# Editing an antibody Fv against mouse cystatin-11

Target, mouse cystatin-11: KTFIRIEEVSALESSVKETLEYVTDEYNKKSEDLYNFRILRILKIMKQVTGHLEYHITVEMQRTTCLKTETSLCDIQKGELHKKIQCYFSVYAIPWVEVFKILKKNCTDIS

Starting Fv: VH: QVQLVQSGAEVKKPGSSVKVSCKASGGTSTNYVIHWVRQAPGQGLEWIGRINIYYGRTNYNQKFKGRATITADKSTSTAYMELSSLRSEDTAVYYCARLSLGDNGILEYWGQGTLVTVSS VL: QIQLTQSPSSLSASVGDRVTITCSASSSINLLYWYQQKPGKAPKAWIYYASNLYSGVPSRFSGSGSGTDYTLTISSLQPEDFATYYCQQLQRLPLTFGGGTKVEIK

Folding the sequences together gives this model.
Amino acid sequence: KTFIRIEEVSALESSVKETLEYVTDEYNKKSEDLYNFRILRILKIMKQVTGHLEYHITVEMQRTTCLKTETSLCDIQKGELHKKIQCYFSVYAIPWVEVFKILKKNCTDIS
Amino acid sequence: QVQLVQSGAEVKKPGSSVKVSCKASGGTSTNYVIHWVRQAPGQGLEWIGRINIYYGRTNYNQKFKGRATITADKSTSTAYMELSSLRSEDTAVYYCARLSLGDNGILEYWGQGTLVTVSS
Amino acid sequence: QIQLTQSPSSLSASVGDRVTITCSASSSINLLYWYQQKPGKAPKAWIYYASNLYSGVPSRFSGSGSGTDYTLTISSLQPEDFATYYCQQLQRLPLTFGGGTKVEIK
């Protein structure tokens, strides 16, 4: 049995940026919301190394002004359309070939 | 369904360059990564490099660094592999390949291959 | 770079035979894949994560191994199994393939 190593890592770690891009894209693709969400705050990132690499990512995301079909950088919704969520993602990763798979997702409204 | 269509066969002289295209169509995967693999006649498979078509990120096999250039046009979902300073040992079938939609890392989708023949 | 050494480089076998192909890695890995290739065709995805059969691969195929030593086994060889089999590692760049094992009709 392989030892499990879990450590907290920063968003500056080389593979974390690609992983955050992946979870954002995947969340928006599967969301039924009219607008895209964007990560605005990273609460915690844990790196788990067993026989493979997993990231455990907790972020705050907010609804943007971009419709789901838009890919540009978008402003955050204000007023009645404002929405803020806290999401946890567990992600299997092979970052050097950009293979990612969300293993678990849990999001709650925290507006 | 995912489909990879490559440009046609080419005959080149030593010292010249070749640019092979690979157009991806079908599927709406978050995986935008195209790999390039070659196979010399009667030989095994050799990885050249890869590109993320959407973000432009590349990695190269060090053996080909300086001679191979992998680029992409995301508006047409097309990857390109250019190999310069061609030698006879570069004669091979060049494949593009894409990862499985199941995110297991296996190269599931392969283009039909492009034969590049380098001869004087 | 991680070298993958396949053995044997070729073998002759009859329909119904049990066939075992080995793939040895120059350092310990856990992301090992297998491909089948027939002449004139692109490789086909066959086994991922050493032991998981890709969709549509017959159950007579199996993969096993860990660390540096991996095997692909065909329990009862069929006519459509005559092909060249390549192992491939995804553990580190550059991605590397084994030299291939050609399975021929006896």

The target site combines a largely acidic helix face (Glu18, Glu21, Tyr22, Asp25, Glu26, Lys29) with a strand-loop-strand segment from Tyr92 to Leu103 and a loop at Gly51 and His52. Initially, heavy CDR2 faces the acidic residues, including target Glu98, while light CDR3 covers target Ile94, Trp96 and Val97.

Binder residues are labelled heavy or light and numbered sequentially along each chain. All structures and effects reported here are computed, not measured. The parent sequence is the best design at each step.

1. Heavy Tyr32→Leu and heavy Asn104→Thr replace residues with no stable target contact. The sequence containing them is predicted to bind slightly more tightly and becomes the parent. Neither new residue engages the target, but heavy Asn31 gains a hydrogen bond to the backbone of target Glu98, suggesting an indirect effect on loop shape.

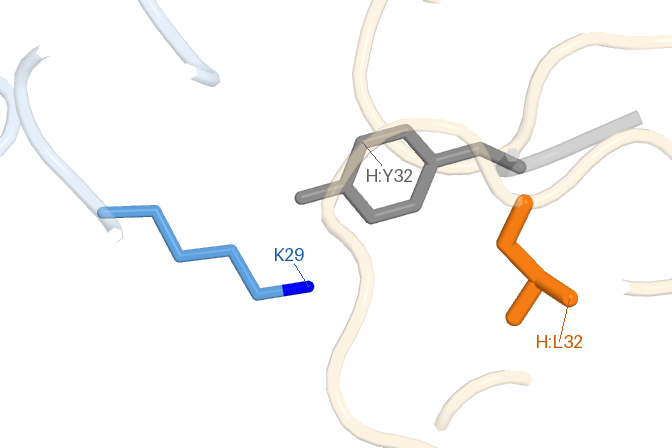
Heavy Tyr32→Leu near target Lys29, with the old side chain gray, the new one orange and target residues blue. The close-ups each come from a single predicted structure, whose polar contacts are dashed; only those that persist from model to model count as bonds in the text.

2. Heavy Tyr55→Arg replaces a ring that lies against target Glu21 and hydrogen-bonds to Asp25; light Asn30→Gln lengthens an amide bonded to the backbone of target Gly51. The predicted consequence is greatly weakened binding, and the parent stands. No reliable pose emerges, so neither edit can be singled out.

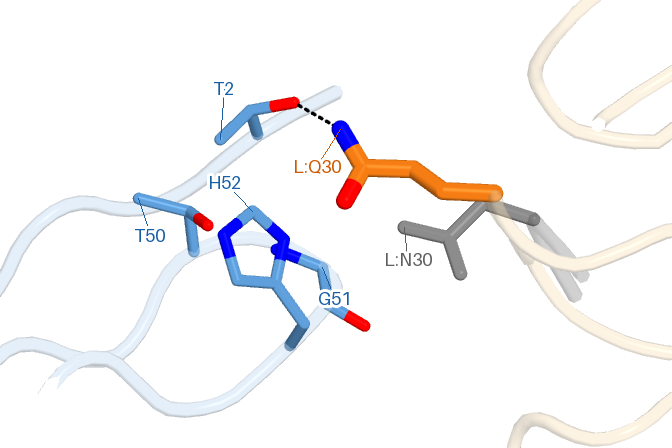
Light Asn30→Gln with target Thr50, Gly51 and His52.

3. Heavy Asn52→Glu alters a hydrogen-bond partner of target Glu98, and heavy Arg57→His replaces a residue that touches target Glu18 and forms salt bridges with Glu21 and Glu98. Modelled affinity falls sharply, and both edits are dropped. The pose is uncertain, but adding an acid and removing a cation plausibly creates repulsion at this acidic patch.

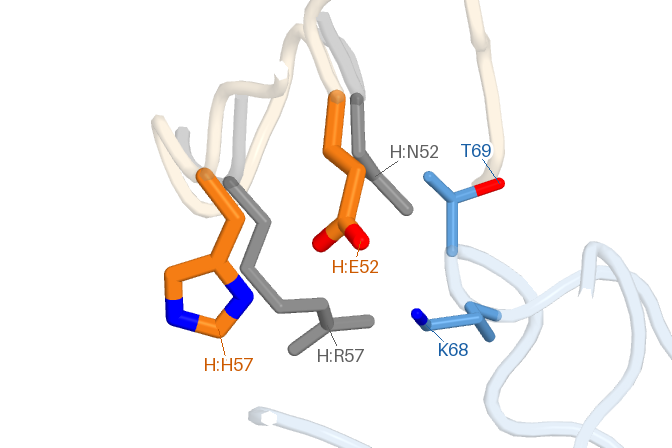
Heavy Asn52→Glu and Arg57→His with target Lys68 and Thr69, the parent overlaid on the new pose.

4. Heavy Asn31→Tyr replaces the residue bonded to the backbone of target Glu98. This candidate is predicted to bind about as tightly as the parent, which stays. The tyrosine finds no lasting partner; new contacts from heavy Ser29 to target Lys29 and heavy Asp103 to target Tyr92 may compensate.

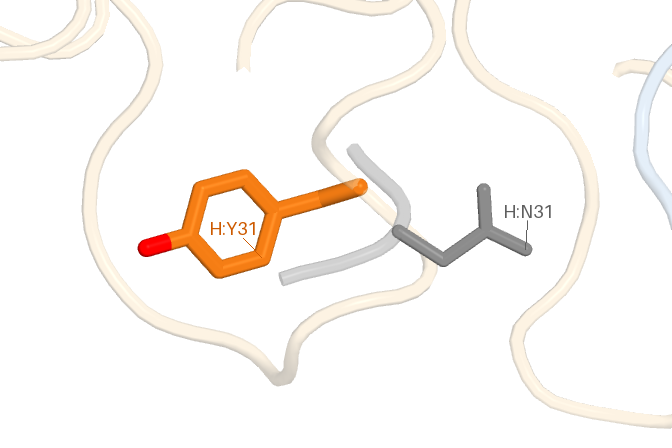
Heavy Asn31→Tyr, the parent overlaid on the new pose, with no target residue near enough to draw.

5. Heavy Arg50→His replaces a side chain that forms a salt bridge with target Glu98 and hydrogen-bonds to the Trp96 backbone. The computed consequence is slightly strengthened binding, and the edit is kept. Histidine rests against target Val97, while heavy Asn31 loses its bond to target Glu98. A compact ring may suit this hydrophobic loop, and heavy Arg57 remains available to pair with the acid.

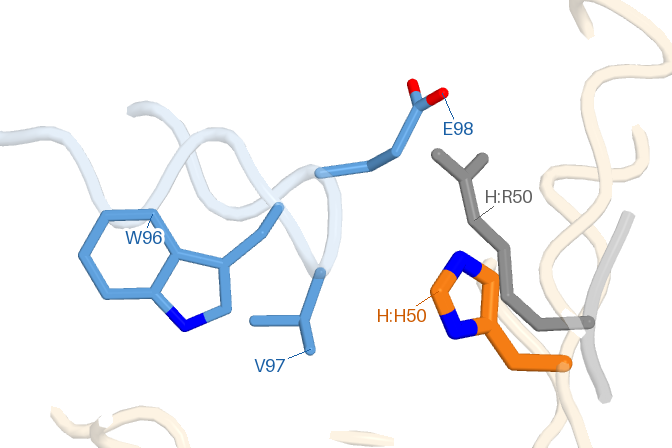
Heavy Arg50→His with target Trp96, Val97 and Glu98.

6. Heavy Asn31→Tyr is applied to the new parent, where the asparagine bonds to the backbone of target Phe100. Predicted affinity holds steady, and the edit is not adopted. The ring now meets target Tyr22 and Phe100 and hydrogen-bonds to Glu98, yet these added contacts bring no evident benefit.

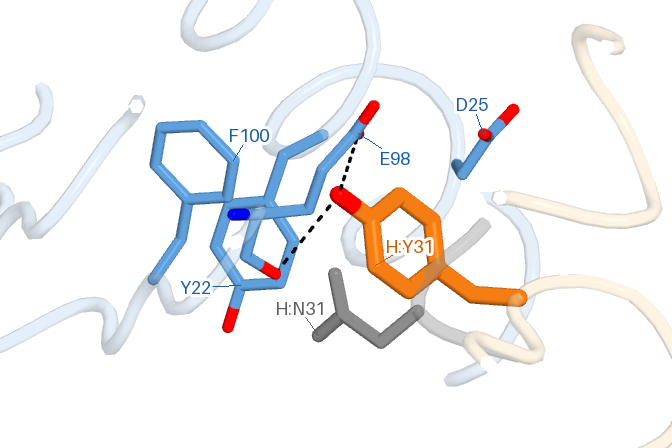
Heavy Asn31→Tyr with target Tyr22, Asp25, Glu98 and Phe100, the parent overlaid on the new pose.

7. This candidate combines heavy Asn31→Tyr, Tyr54→Lys and Asp103→Glu. The old residues respectively bond to the target Phe100 backbone, graze target Asp25, and lie against target Tyr92 and Lys101. The sequence is predicted to bind more tightly and becomes the parent. Heavy Tyr31 hydrogen-bonds to target Glu98, heavy Lys54 forms a salt bridge with target Asp25, and heavy Glu103 contacts target Lys101. Better charge matching may contribute, though this candidate alone cannot apportion the gain.

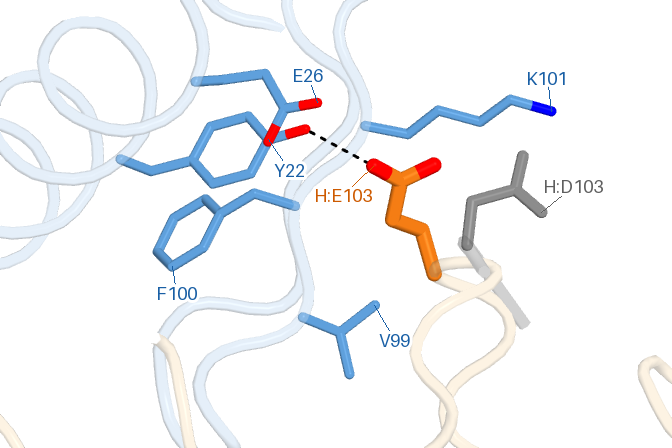
Heavy Asp103→Glu with target Val99, Phe100 and Lys101, the parent overlaid on the new pose.

8. Heavy Ser29→Gln and heavy Gly105→Ala enlarge residues that only brush target Lys29 and Val99, respectively. The modelled consequence is preserved binding, and the parent is unchanged. The alanine settles against target Val99, and the glutamine skims target Lys68 and Thr69. Heavy Glu103 shifts from target Lys101 to Tyr92, so gains and losses may cancel.

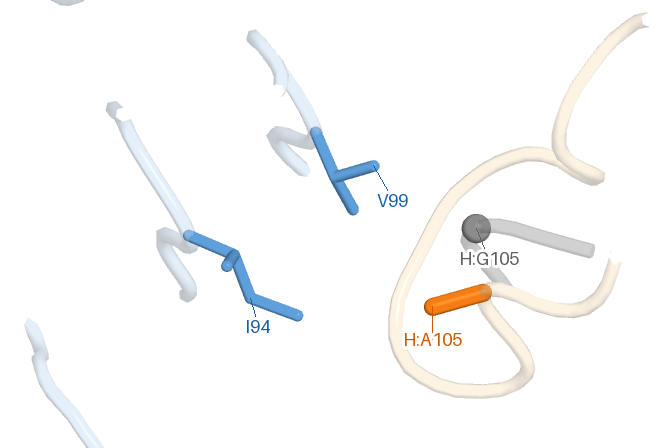
Heavy Gly105→Ala with target Ile94 and Val99.

9. Heavy Tyr31→Lys replaces a hydrogen-bond partner of target Glu98. Expected affinity falls slightly, and tyrosine stays. The lysine touches target Tyr22 and forms a salt bridge with Glu26, but heavy His50 loses a bond to the target Trp96 backbone and light Leu90 leaves target Val97. The new ion pair may come at the expense of fit around the hydrophobic loop.

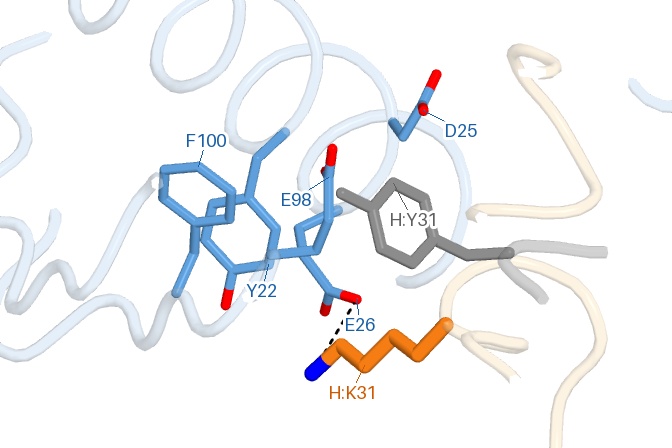
Heavy Tyr31→Lys with target Tyr22, Glu26 and Glu98.

10. Heavy Tyr55→Lys replaces the ring that touches target Glu21 and hydrogen-bonds to Asp25. The sequence containing it is predicted to bind slightly more tightly and becomes the parent. Lysine forms salt bridges with both acids, and the backbone of heavy Thr28 and Ser29 bonds to target Lys29. The gain may be small because heavy Lys54 loses its own salt bridge and heavy Tyr31 its bond to target Glu98.

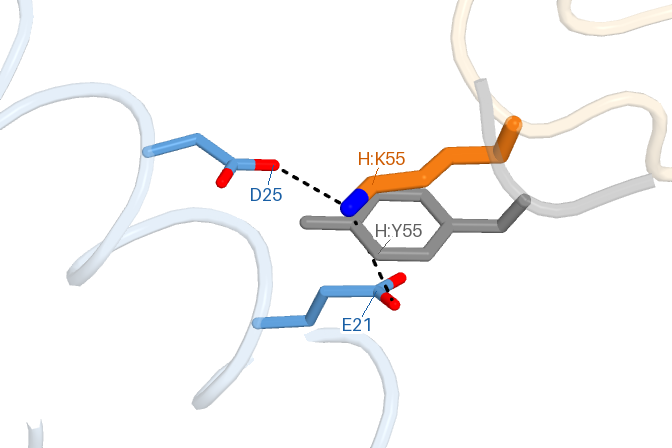
Heavy Tyr55→Lys with target Glu21 and Asp25.

11. Heavy Glu103→Asp shortens the side chain lying against target Lys101. The predicted consequence is weakened binding, so glutamate is retained. Aspartate instead contacts target Tyr92, and heavy residues 29 to 31 lose several contacts with the helix. Since charge is unchanged, the reach of glutamate probably matters.

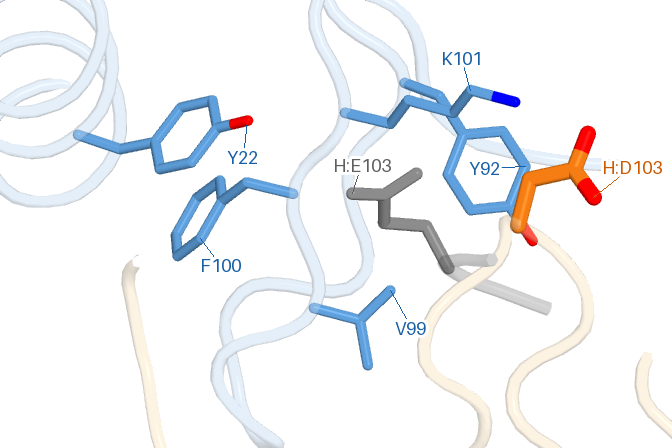
Heavy Glu103→Asp with target Tyr92 and Lys101.

12. Heavy Gly105→Ala adds a methyl group to a residue in marginal contact with target Val99. Computed affinity falls, and glycine stays. The alanine only grazes target Ile94, while heavy residues 28 to 30 lose contacts with target Lys29 and Asp25. The loop may need glycine's small size or flexibility, a cost perhaps masked in candidate 8 by the other edit or the different parent.

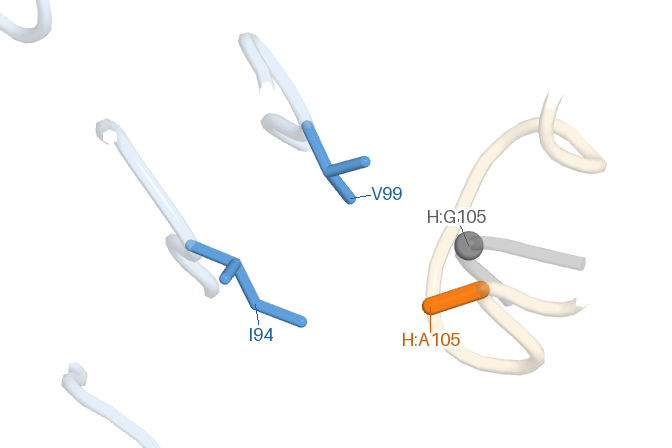
Heavy Gly105→Ala beside target Ile94 and Val99.

13. Light Leu90→Tyr replaces a residue that sits against target Ile94 and Val97 and bonds through its backbone to Trp96. This candidate is predicted to bind far more loosely and is discarded. It has no dependable pose; a bulky, polar-tipped ring may not fit where leucine does.

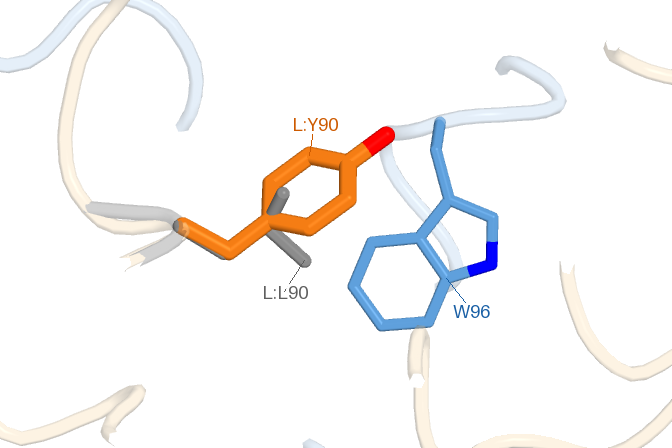
Light Leu90→Tyr with target Trp96, the parent overlaid on the new pose.

14. Heavy Thr30→Tyr, Lys54→His and Glu103→Asp come together. The threonine touches target Asp25 and hydrogen-bonds to Glu26, the lysine brushes target Asp25, and the glutamate contacts target Lys101. The computed consequence is weakened binding, and the parent stands. The tyrosine lies against target Asp25 and Lys29 without the Glu26 bond, the histidine has no stable partner, and the aspartate forms a salt bridge with target Lys101. Candidate 11 suggests that aspartate contributes to the loss despite that bridge.

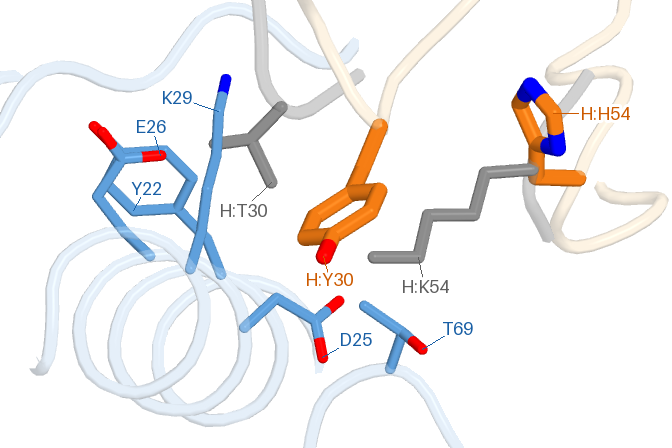
Heavy Thr30→Tyr and Lys54→His with target Asp25, Glu26 and Lys29.

15. Heavy His50→Arg and heavy Lys55→Tyr accompany light Leu90→Ser. In the parent, the histidine touches target Val97, the lysine pairs with target Glu21 and Asp25, and the leucine contacts target Ile94, Trp96 and Val97. Predicted affinity falls steeply, and none of the edits is kept. The pose is unresolved. Both heavy edits undo only slight gains, so losing the hydrophobic leucine is a plausible main cause, though it is not isolated.

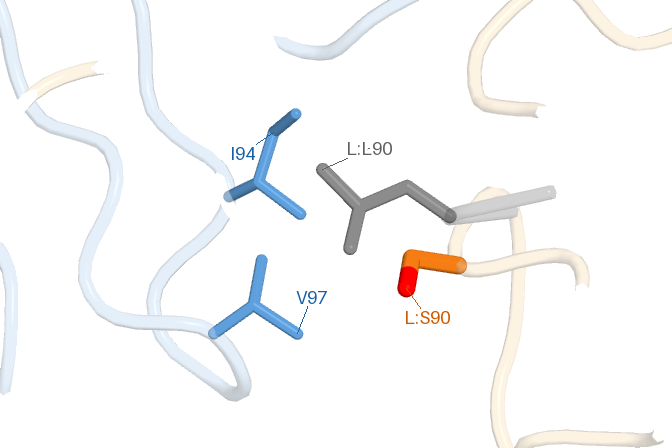
Light Leu90→Ser with target Ile94 and Val97.

16. Heavy Thr30→Tyr replaces the partner of target Asp25 and Glu26, while heavy Asn59→Met and light Tyr33→Val alter residues that skim target Trp96 and Ile94, respectively. The sequence is predicted to bind much more loosely and is set aside. The new tyrosine bonds to target Asp25 and lies against Lys29, which loses its bonds to the heavy CDR1 backbone. Methionine remains peripheral, and valine makes no stable contact. A displaced heavy CDR1 or a gap left by the light-chain ring could be responsible.

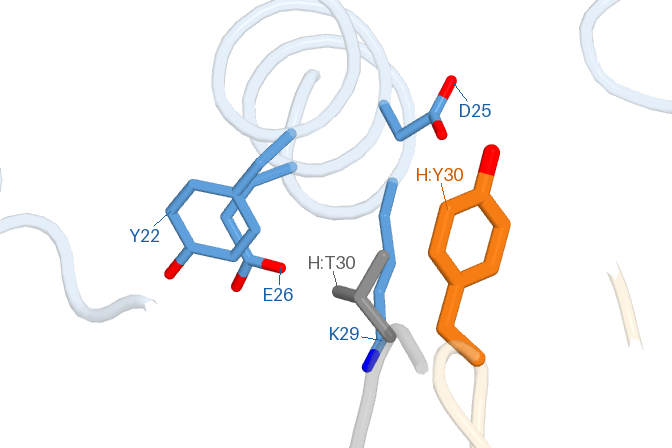
Heavy Thr30→Tyr with target Tyr22, Asp25, Glu26 and Lys29.

17. Heavy Ser29→Gln changes a residue whose backbone bonds to target Lys29, and heavy Leu107→Phe changes one with no lasting target contact. The predicted consequence is strengthened binding, and both edits are kept. Glutamine preserves the backbone bond, phenylalanine stays off the target, and heavy Glu103 gains contact with target Tyr92. These small changes do not clearly explain the gain or assign it to either edit.

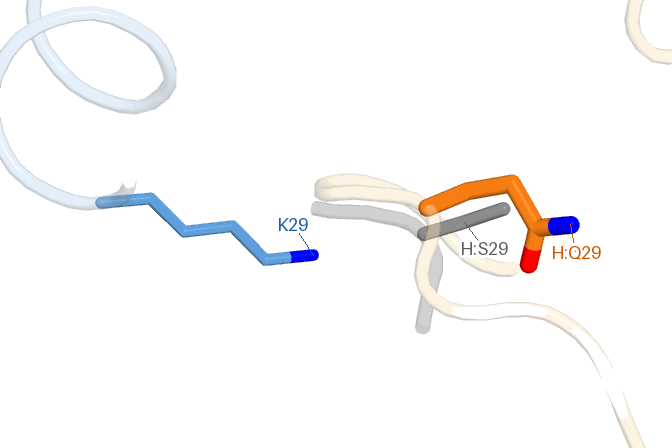
Heavy Ser29→Gln with target Lys29.

Candidate 17 is the best design overall: VH: QVQLVQSGAEVKKPGSSVKVSCKASGGTQTYLVIHWVRQAPGQGLEWIGHINIKKGRTNYNQKFKGRATITADKSTSTAYMELSSLRSEDTAVYYCARLSLGETGIFEYWGQGTLVTVSS VL: QIQLTQSPSSLSASVGDRVTITCSASSSINLLYWYQQKPGKAPKAWIYYASNLYSGVPSRFSGSGSGTDYTLTISSLQPEDFATYYCQQLQRLPLTFGGGTKVEIK

It carries heavy Ser29→Gln, Asn31→Tyr, Tyr32→Leu, Arg50→His, Tyr54→Lys, Tyr55→Lys, Asp103→Glu, Asn104→Thr and Leu107→Phe, with the light chain unchanged. Its predicted binding is far better than that of the starting Fv, and confidence in the modelled interface is moderate.

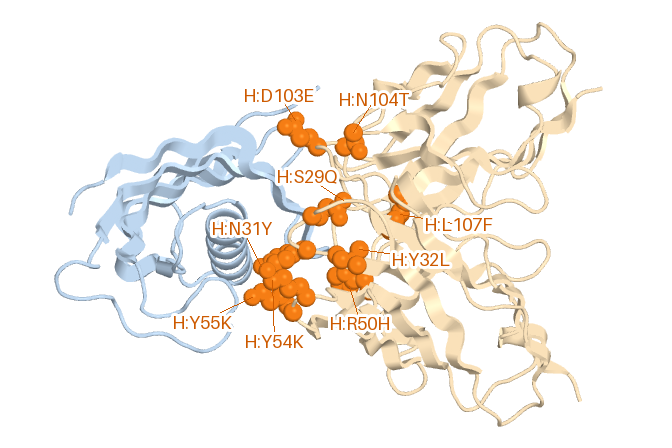
The final complex, with the target pale blue, the binder pale orange and side chains that differ from the start as orange spheres.

Against this target, the predictions favor a closely fitted hydrophobic center flanked by matched charges. Leucines at light 31, 90, 93 and 95 and heavy 99, together with heavy His35, cover target Ile94, Trp96, Val97 and Val99. Nearby, histidine is slightly preferred to arginine at heavy 50. Target Glu21, Asp25 and Glu98 call for cations and hydrogen-bond donors, supplied by heavy Lys55, Arg57 and Asn52. Along the helix, the favored arrangement has a small hydroxyl side chain at heavy 30, tyrosine rather than lysine at heavy 31, and backbone bonds to target Lys29. At heavy 103, the longer glutamate is favored, spanning target Tyr92, Lys101 and Leu103, while light Tyr49 also engages target Tyr92.

The predictions disfavor tyrosine at light 90, aspartate at heavy 103 and, as a lone edit, alanine at heavy 105. Combined edits also argue, less directly, against serine at light 90, tyrosine at heavy 30 and a more acidic heavy CDR2. An added contact or salt bridge does not reliably improve predicted binding, so each edit is best judged by its effect on the whole interface.